The binder, an antibody Fv, covers a surface of short helices and loops on an acyl carrier protein from Eubacteriales, where acidic side chains lie among exposed hydrophobic ones.

Target sequence: MEVFTMVFEKVKHTIMDILGIPKDEILLESHLYDELDADSLDLSQIILELENTYKIEIENEDIANFETVEDIVKHVESKLS

Starting design: VH: EVQLVESGGGLVQPGGSLRLSCAASEFTISSSRMSWVRQAPGKGLEWVSVISTGGRIRYADSVKGRFTISRDNSKNTLYLQMNSLRAEDTGVYYCARSKGRPFQYWGQGTLVTVSS VL: DIQMTQSPSSLSASVGDRVTITCQASQDIFFSLNWYQQKPGKAPKLLIFDASKLQTGVPSRFSASGSGTDFTFTISSLQPEDIATYYCHQKIKKVWTFGQGTRLEIK

The predicted pose of the binder on its target:
């Protein structure tokens, strides 16, 4: 729960930096492509930053299945446990 | 099953205006990423504009400042207001729906002809 | 803008043939490439997304591969209903461009 909240805040900040979207417009249920206008390069850059921050590796197969912000947060959290 | 129907195309003189409509059925238009894509006669496809579910809008450089995309959720309809039309804007204009994937569903298109 | 170059521009093949179309991007687009089919007088139809993933309802004779700058689209056994123009499309960095198209005809 504390880890989830901390990961969400980092993911939100990363998305804000890469996409230029205000943090208060980024919700767990936000669709990456449909709503936030993230393309494949944007998503790759977001994931690379998170991998570097948390010292984890996220497989391309898993990245291809991310549709929402929550998908990223839950995946990162699962790698930290 | 028909989900997208474009209308509003026609013949217009250079410098004129047209408003295209795209009526959506079987889904709520605000729940999908909606785009306009055009095709000049005998040519390939060219992306024109997009509005995301969150209301984020982008235009191709060739139409910026002249075209405006919008939607009316009460009518479940997407619009493209086209001003200062030029001959190179001539083509079939398609409305396209994206849900997780770009341009998954397309309407039948409406023809815009810009000619003297 | 990212230029997308399809090869060939047109081709003729016989029913049952294996058909291959290529698409080359002017810069790295990773997996951000889709393939569309447009039959004469009709709207385009999405066949392949994210370089290699088959859209629901698309026959398994259609396949695609590639990443980076070089992408390939294949019809394993050409059918009469596959007469169409095929387009690749990239959606990276909000610079969205289609290839010029490949017109496919049956001999």
């Amino acid at each position: 729960m504390e880890v989830f909240t901390m990961v969400f805040e980092k993911v939100k900040h990363t998305i804000m930096d890469i996409l230029g979207i205000p943090k208060d417009e980024i919700l767990l249920e936000s669709h990456l492509y449909d709503e936030l206008d993230a393309d494949s390069l944007d998503l790759s850059q977001i994931i690379l930053e998170l991998e570097n921050t948390y010292k984890i590796e996220i497989e391309n197969e898993d990245i291809a299945n991310f549709e929402t912000v929550e998908d990223i947060v839950k995946h990162v959290e699962s790698k930290l446990s | 099953e028909v989900q997208l129907v474009e209308s509003g195309g026609g013949l217009v003189q250079p410098g004129g205006s047209l408003r295209l409509s795209c009526a959506a059925s079987e889904f709520t238009i605000s729940s999908s990423r909606m785009s306009w894509v055009r095709q000049a006669p005998g040519k390939g496809l060219e992306w024109v504009s997009v509005i995301s579910t969150g209301g984020r809008i982008r235009y191709a450089d060739s139409v910026k400042g002249r075209f405006t995309i919008s939607r009316d959720n009460s009518k479940n309809t997407l619009y493209l207001q086209m001003n200062s039309l030029r001959a190179e804007d001539t083509g079939v204009y398609y409305c396209a729906r994206s849900k997780g994937r770009p341009f998954q569903y397309w309407g039948q298109g409406t023809l815009v002809t810009v000619s003297s | 803008d990212i230029q997308m170059t399809q090869s060939p521009s047109s081709l003729s093949a016989s029913v049952g043939d294996r058909v291959t179309i290529t698409c080359q991007a002017s810069q790295d687009i990773f997996f951000s490439l889709n393939w569309y089919q447009q039959k004469p007088g009709k709207a385009p139809k999405l066949l392949i997304f994210d370089a290699s993933k088959l859209q629901t309802g698309v026959p398994s004779r259609f396949s695609a591969s590639g990443s980076g700058t070089d992408f390939t689209f294949t019809i394993s056994s050409l059918q009469p209903e596959d007469i169409a123009t095929y387009y690749c499309h990239q959606k990276i960095k909000k610079v969205w461009t289609f290839g010029q198209g490949t017109r496919l005809e049956i001999k």

All structures and binding changes here are computed, and none has been checked by measurement. H: and L: mark the binder's heavy and light chains, each numbered sequentially; residues without a prefix are the target's. Each round alters the template, the best design so far.

## Round 1

Is H:Arg56→Trp a predicted gain or loss for binding?

Result: Seemingly a large loss. In the template, this CDR-H2 arginine lies against Ile21 and Leu36, forms a salt bridge with Glu25 and hydrogen-bonds to the Glu35 backbone. The variant cannot be placed reliably, so its contacts are unknown. A rigid, uncharged ring probably substitutes poorly for a flexible, positive side chain.

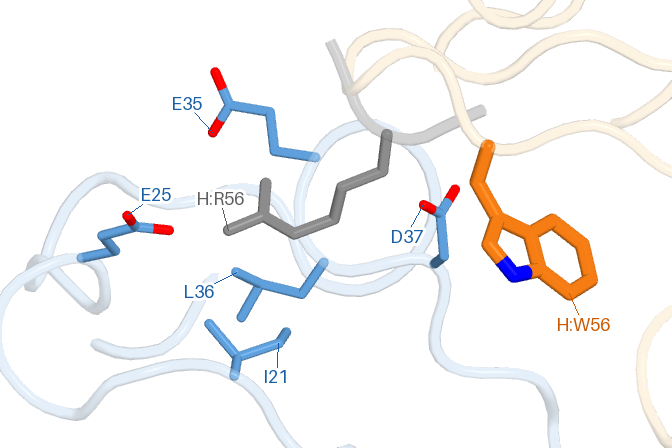
H:Arg56→Trp near Ile21, Glu25 and Glu35, with the old side chain gray, the new one orange and target residues blue. Here and below, any dashes link polar atoms that lie close in one sampled model; the text counts only contacts that most of the models share.

## Round 2

Does L:Phe31→Trp/L:Ile92→Val impair predicted binding?

Result: No, it improves it, and this becomes the template. In CDR-L1, phenylalanine has no lasting contact, whereas the larger tryptophan reaches Ile63 and Ala64. In CDR-L3, valine gives up isoleucine's packing against Leu41 and only grazes Asp39, Ser40 and Leu41. The new hydrophobic contact is a plausible source of the gain, though neither change is tested alone.

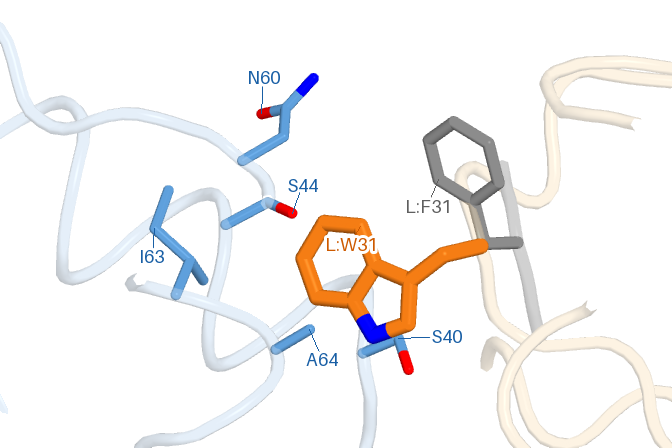
L:Phe31→Trp with Ser40, Asn60, Ile63 and Ala64.

## Round 3

Where does H:Gly54→Ser land relative to the template?

Result: On par in predicted binding, so it is not kept. Glycine in CDR-H2 merely brushes Asp34 and Glu35. Serine adds a hydrogen bond to the Glu35 backbone, and H:Arg58 settles against Asp37. The new bond may do little more than replace one to water.

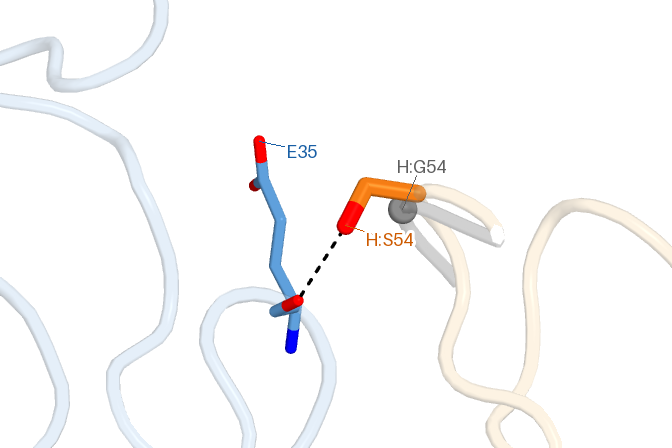
H:Gly54→Ser beside Glu35.

## Round 4

Is the binder expected to bind better with H:Gly54→Ser/L:Ile29→Leu/L:Trp96→Leu?

Result: Yes, better, and all three changes enter the template. Serine again bonds to the Glu35 backbone. L:29 has no persistent target contact before or after, and L:Leu96 loses the tryptophan's contact with Tyr33. The contacts do not explain the gain. Since serine alone is neutral, the light-chain changes probably contribute, perhaps by altering how the loops sit.

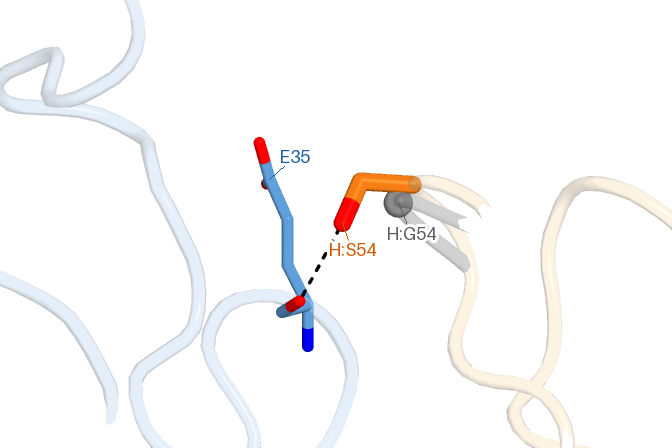
H:Gly54→Ser next to Glu35.

## Round 5

Would you call L:Ser32→Thr a gain or a loss in modelled binding?

Result: Seemingly neither, and serine stays. Threonine keeps this CDR-L1 position's hydrogen bond to Ser40 and also presses against that residue, as does L:Val92. Meanwhile L:Phe30 loses Leu41. The hydroxyl's role is preserved, and the packing changes may simply cancel.

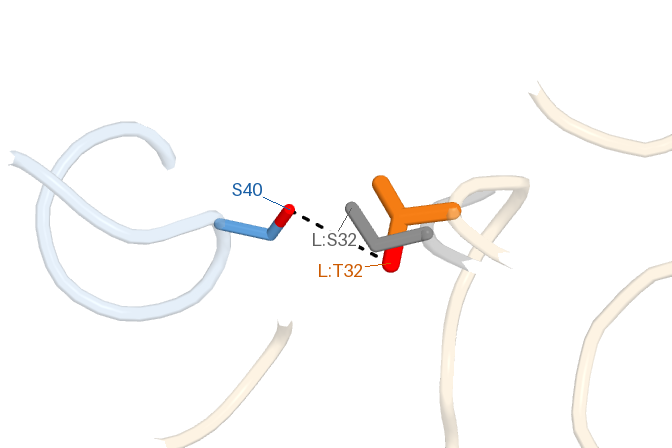
L:Ser32→Thr beside Ser40.

## Round 6

Is L:Trp31→Asp predicted to impair binding?

Result: Yes, binding is impaired. In the current template, tryptophan covers Ser40, Leu43, Ile63 and Ala64; aspartate just skims Ala64. L:Phe30 also loses Leu41, and L:Lys53 loses its hydrogen bond to Asn65. A short, negative side chain appears ill suited to a hydrophobic patch on an acidic protein.

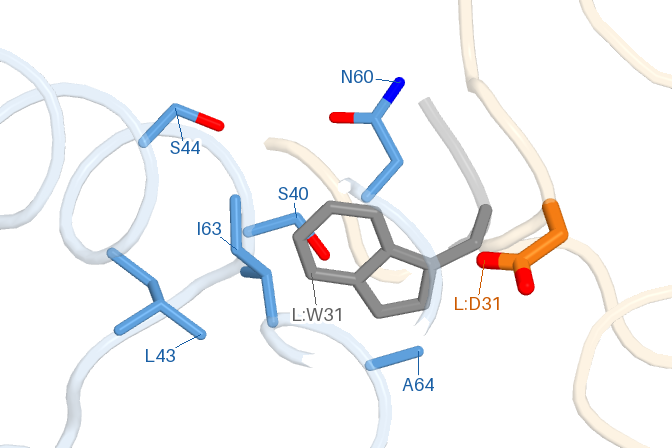
L:Trp31→Asp with Ser40, Leu43, Ile63 and Ala64.

## Round 7

Where does H:Thr53→Gly/H:Ser54→Lys fall against the template?

Result: Below it in predicted binding. Glycine retains the backbone-to-backbone hydrogen bond with Asp34 but loses threonine's packing there. Lysine lies along Glu35 and bonds to it through the backbone, without a salt bridge. H:Ser52 stops packing against Glu35, and H:Arg56 trades its bonds to Glu25 and Glu35 for one to the Leu19 backbone.

New backbone bonds from L:Lys91 to Ser40 and L:Val92 to Leu41 evidently do not compensate. CDR-H2 seems to have shifted, and either change could be responsible.

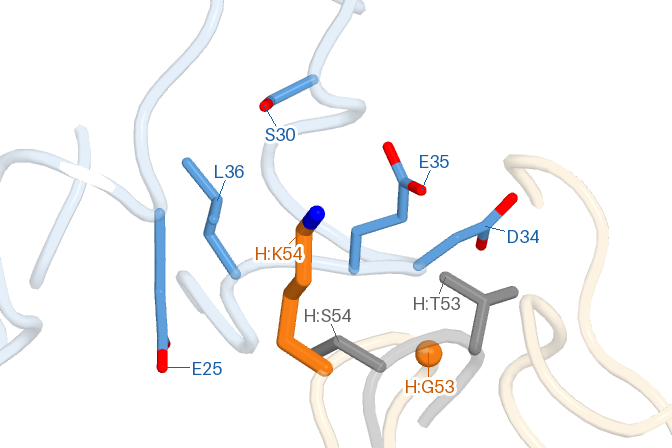
H:Thr53→Gly/H:Ser54→Lys with Glu25, Asp34 and Glu35.

## Round 8

Should the binder bind better with H:Ser54→Gly/L:Trp31→Phe/L:Val92→Ile?

Result: No, it is predicted to bind worse. All three restore starting residues. Glycine drops the bond to Glu35, and phenylalanine rests against Asn60 instead of tryptophan's broader patch. Isoleucine regains Leu41, but L:Phe30 loses Ser40 and Leu41. Uncovering the patch fits the result with aspartate at L:31, although the causes cannot be separated here.

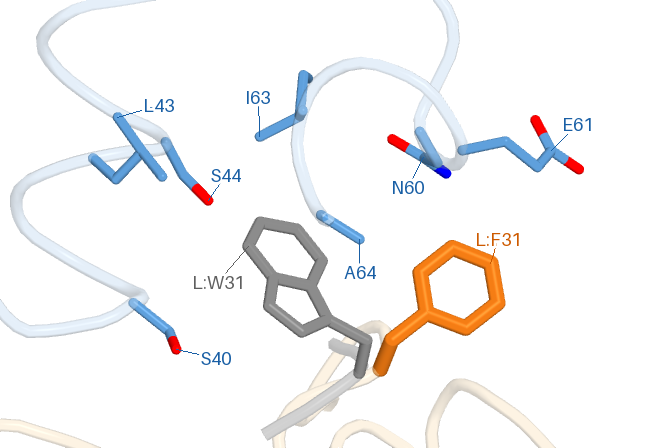
L:Trp31→Phe with Leu43, Asn60, Ile63 and Ala64.

## Round 9

Does H:Thr53→Tyr count as a predicted gain or loss?

Result: Seemingly a large loss. Tyrosine lies against Asp34 and Glu35, but threonine's backbone bond with Asp34 disappears. H:Ser52 loses its hold on Glu35, H:Ser54 rearranges its bonds to that residue, and L:Leu29 gains a backbone bond to Ser40. The ring probably pushes CDR-H2 out of register. Together with the glycine variant, this suggests that threonine is about the size this spot accommodates.

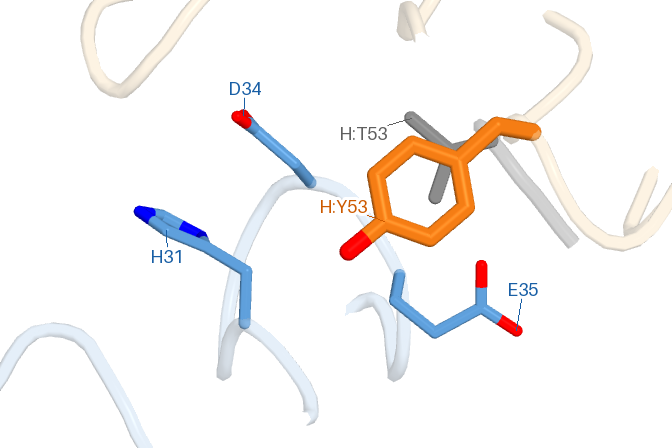
H:Thr53→Tyr with His31, Asp34 and Glu35.

## Round 10

Does H:Arg56→Leu/L:Trp31→Phe/L:Lys93→His weaken computed binding?

Result: Yes, severely. Leucine loses arginine's packing and polar bonds, making only glancing contact with Glu35, Leu36 and Asp37. Phenylalanine leaves the hydrophobic patch and hardly reaches Asn60. In CDR-L3, histidine exchanges lysine's contact with Leu41 for a backbone bond to Asp39. H:Ser52 also loses packing with Glu35, and L:Lys94 its salt bridge to Asp37. The blame cannot be apportioned, but removing positive charge opposite this acidic surface probably contributes.

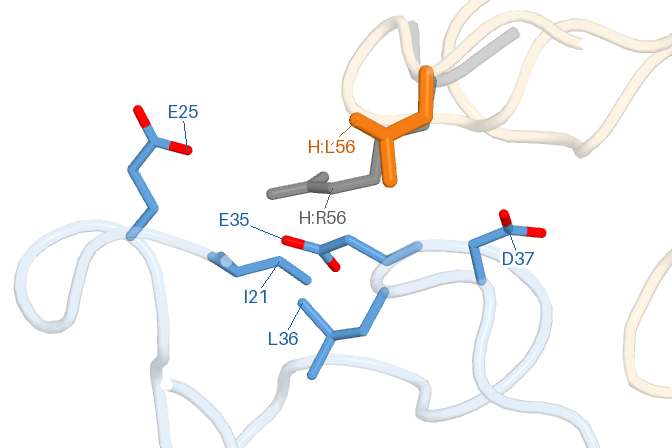
H:Arg56→Leu with Ile21, Glu25, Glu35, Leu36 and Asp37.

## Round 11

How does H:Arg33→His compare with the template?

Result: Far below it in predicted binding. This CDR-H1 arginine hydrogen-bonds to the side chain and backbone of Tyr33, lies against Tyr33 and Asp34, and forms a salt bridge with Asp37. Histidine keeps the packing and the backbone bond, but loses the side-chain bond and the salt bridge.

H:Ser52 and H:Thr53 also lose their backbone links to Glu35 and Asp34, while H:Ser98, H:Lys99 and L:Leu29 pick up contacts. Shorter and mostly neutral, histidine apparently cannot anchor the heavy chain as arginine does.

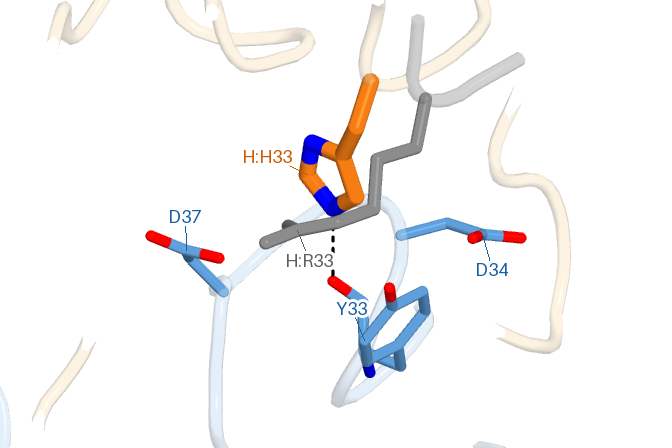
H:Arg33→His with Tyr33, Asp34 and Asp37.

## Round 12

Is binding predicted to be better with H:Arg56→Asn/L:Phe30→His/L:Val92→Leu?

Result: No, much worse. No trustworthy arrangement of the complex emerges, so the new contacts are unknown. The changes remove the arginine beside Ile21 and Glu25, the phenylalanine covering Ser40, Leu41 and Ser44, and a lightly engaged valine. No single cause is isolated, but every variant lacking H:Arg56 has fared badly, whether the substitute is aromatic, aliphatic or polar.

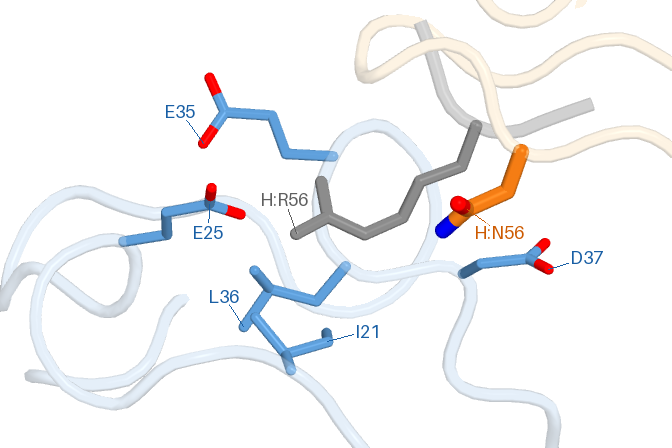
H:Arg56→Asn with Ile21, Glu25, Glu35 and Leu36.

## Round 13

In your view, is L:Val92→Thr a gain or a loss for predicted binding?

Result: Seemingly a gain, and it becomes the template. Valine only grazes Asp39, Ser40 and Leu41, whereas threonine makes a backbone-to-backbone hydrogen bond with Leu41. L:Lys91 gains a similar bond with Ser40, and L:Lys94 moves its salt bridge from Asp37 to Asp39. Threonine is shaped like valine but more polar, which may let CDR-L3 settle closer to the target's backbone.

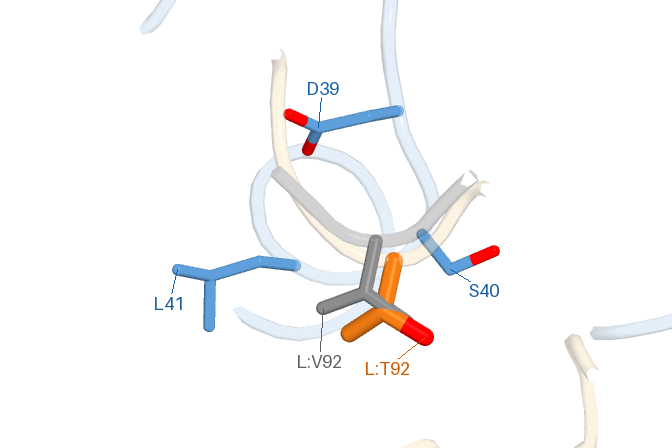
L:Val92→Thr with Asp39, Ser40 and Leu41.

## Round 14

Is H:Arg58→Asn expected to impair binding?

Result: Yes, greatly. This CDR-H2 arginine lies against Asp37 and forms a salt bridge with it. Asparagine offers only a neutral hydrogen bond, and L:Lys91 loses its backbone bond with Ser40. As at H:33, Asp37 seems to favor a long, charged partner.

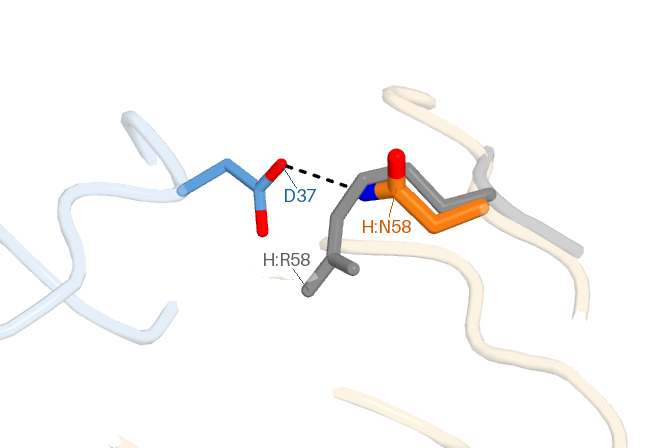
H:Arg58→Asn beside Asp37.

## Round 15

Where does H:Pro102→Val stand relative to the template?

Result: Far below it in modelled binding. The CDR-H3 proline only brushes Tyr33, and valine makes no lasting contact. The larger effects are indirect: H:Arg33 loses its packing and side-chain bond with Tyr33, and H:Arg58 its packing with Asp37, while H:Arg101 moves onto Tyr33 and L:Thr92 onto Ser40. Proline's rigidity probably holds the loop in a shape that lets its neighbors engage.

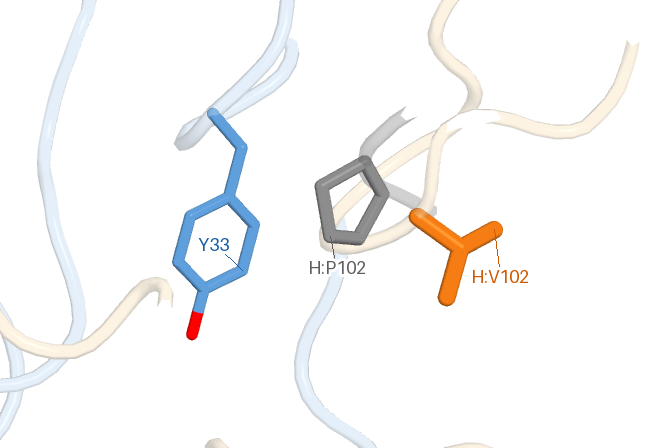
H:Pro102→Val near Tyr33.

## Round 16

Does the prediction show better binding with L:Phe30→Leu?

Result: No, worse, so phenylalanine stays. Its ring spans Ser40, Leu41 and Ser44, while leucine reaches only Leu41. L:Trp31 loses Leu43, and the backbone bonds from L:Lys91 and L:Thr92 vanish, although L:Lys93 gains a backbone bond to Asp39 and a salt bridge with Asp42. A broad ring seems to seat the light chain better on this helix.

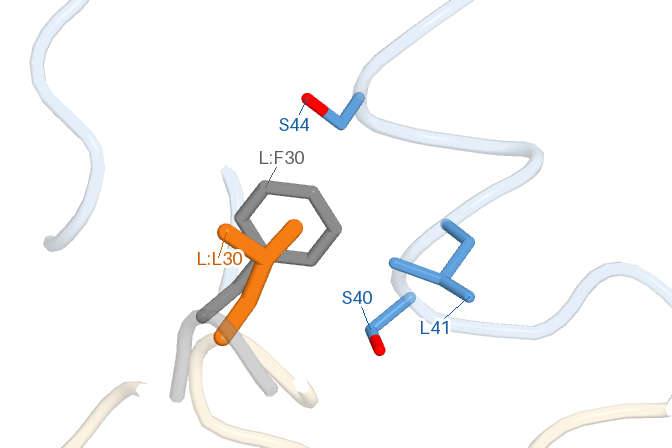
L:Phe30→Leu with Ser40, Leu41 and Ser44.

## What the target favors

The best design is the template from round 13, which differs from the start by H:Gly54→Ser/L:Ile29→Leu/L:Phe31→Trp/L:Ile92→Thr/L:Trp96→Leu. It is predicted to bind far better than the start, and its modelled interface is moderately confident.

Final design: VH: EVQLVESGGGLVQPGGSLRLSCAASEFTISSSRMSWVRQAPGKGLEWVSVISTSGRIRYADSVKGRFTISRDNSKNTLYLQMNSLRAEDTGVYYCARSKGRPFQYWGQGTLVTVSS VL: DIQMTQSPSSLSASVGDRVTITCQASQDLFWSLNWYQQKPGKAPKLLIFDASKLQTGVPSRFSASGSGTDFTFTISSLQPEDIATYYCHQKTKKVLTFGQGTRLEIK

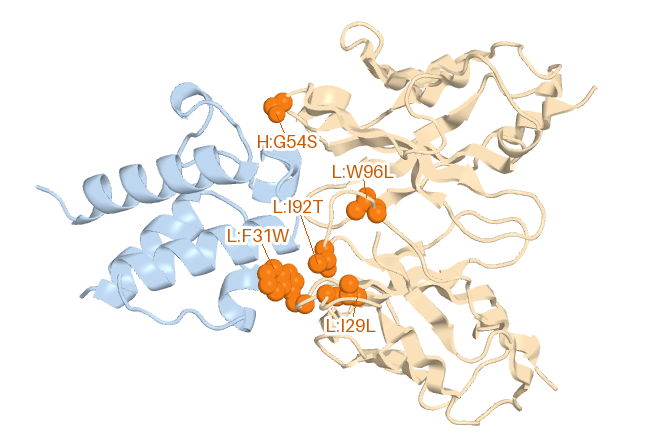
The final complex, with the target pale blue, the binder pale orange and side chains that differ from the start as orange spheres.

Along the acidic stretch, the predictions favor long, positive side chains. H:Arg33 and H:Arg58 pair with Asp37, and L:Lys94, never varied, pairs with Asp39 and Asp42. Arginine is also favored at H:56, although in the final model it lies against Ile21, Leu36 and Asp37 without the Glu25 salt bridge, so its reach may matter alongside its charge.

On the more hydrophobic side, the predictions favor broad aromatic rings: L:Phe30 over Leu41 and Ser44, and L:Trp31 over Leu43, Ile63 and Ala64. Where loops approach the target's backbone, they favor small polar residues, namely threonine at H:53 and L:92, with serine or threonine equally acceptable at L:32. H:Pro102 is worth keeping despite its scant contact.

The predictions argue against replacing those three arginines, putting a bulky ring at H:53, or placing smaller side chains at L:30 and L:31, including an acid at L:31. New contacts offer little when they come at the cost of the surrounding hydrogen bonds and packing.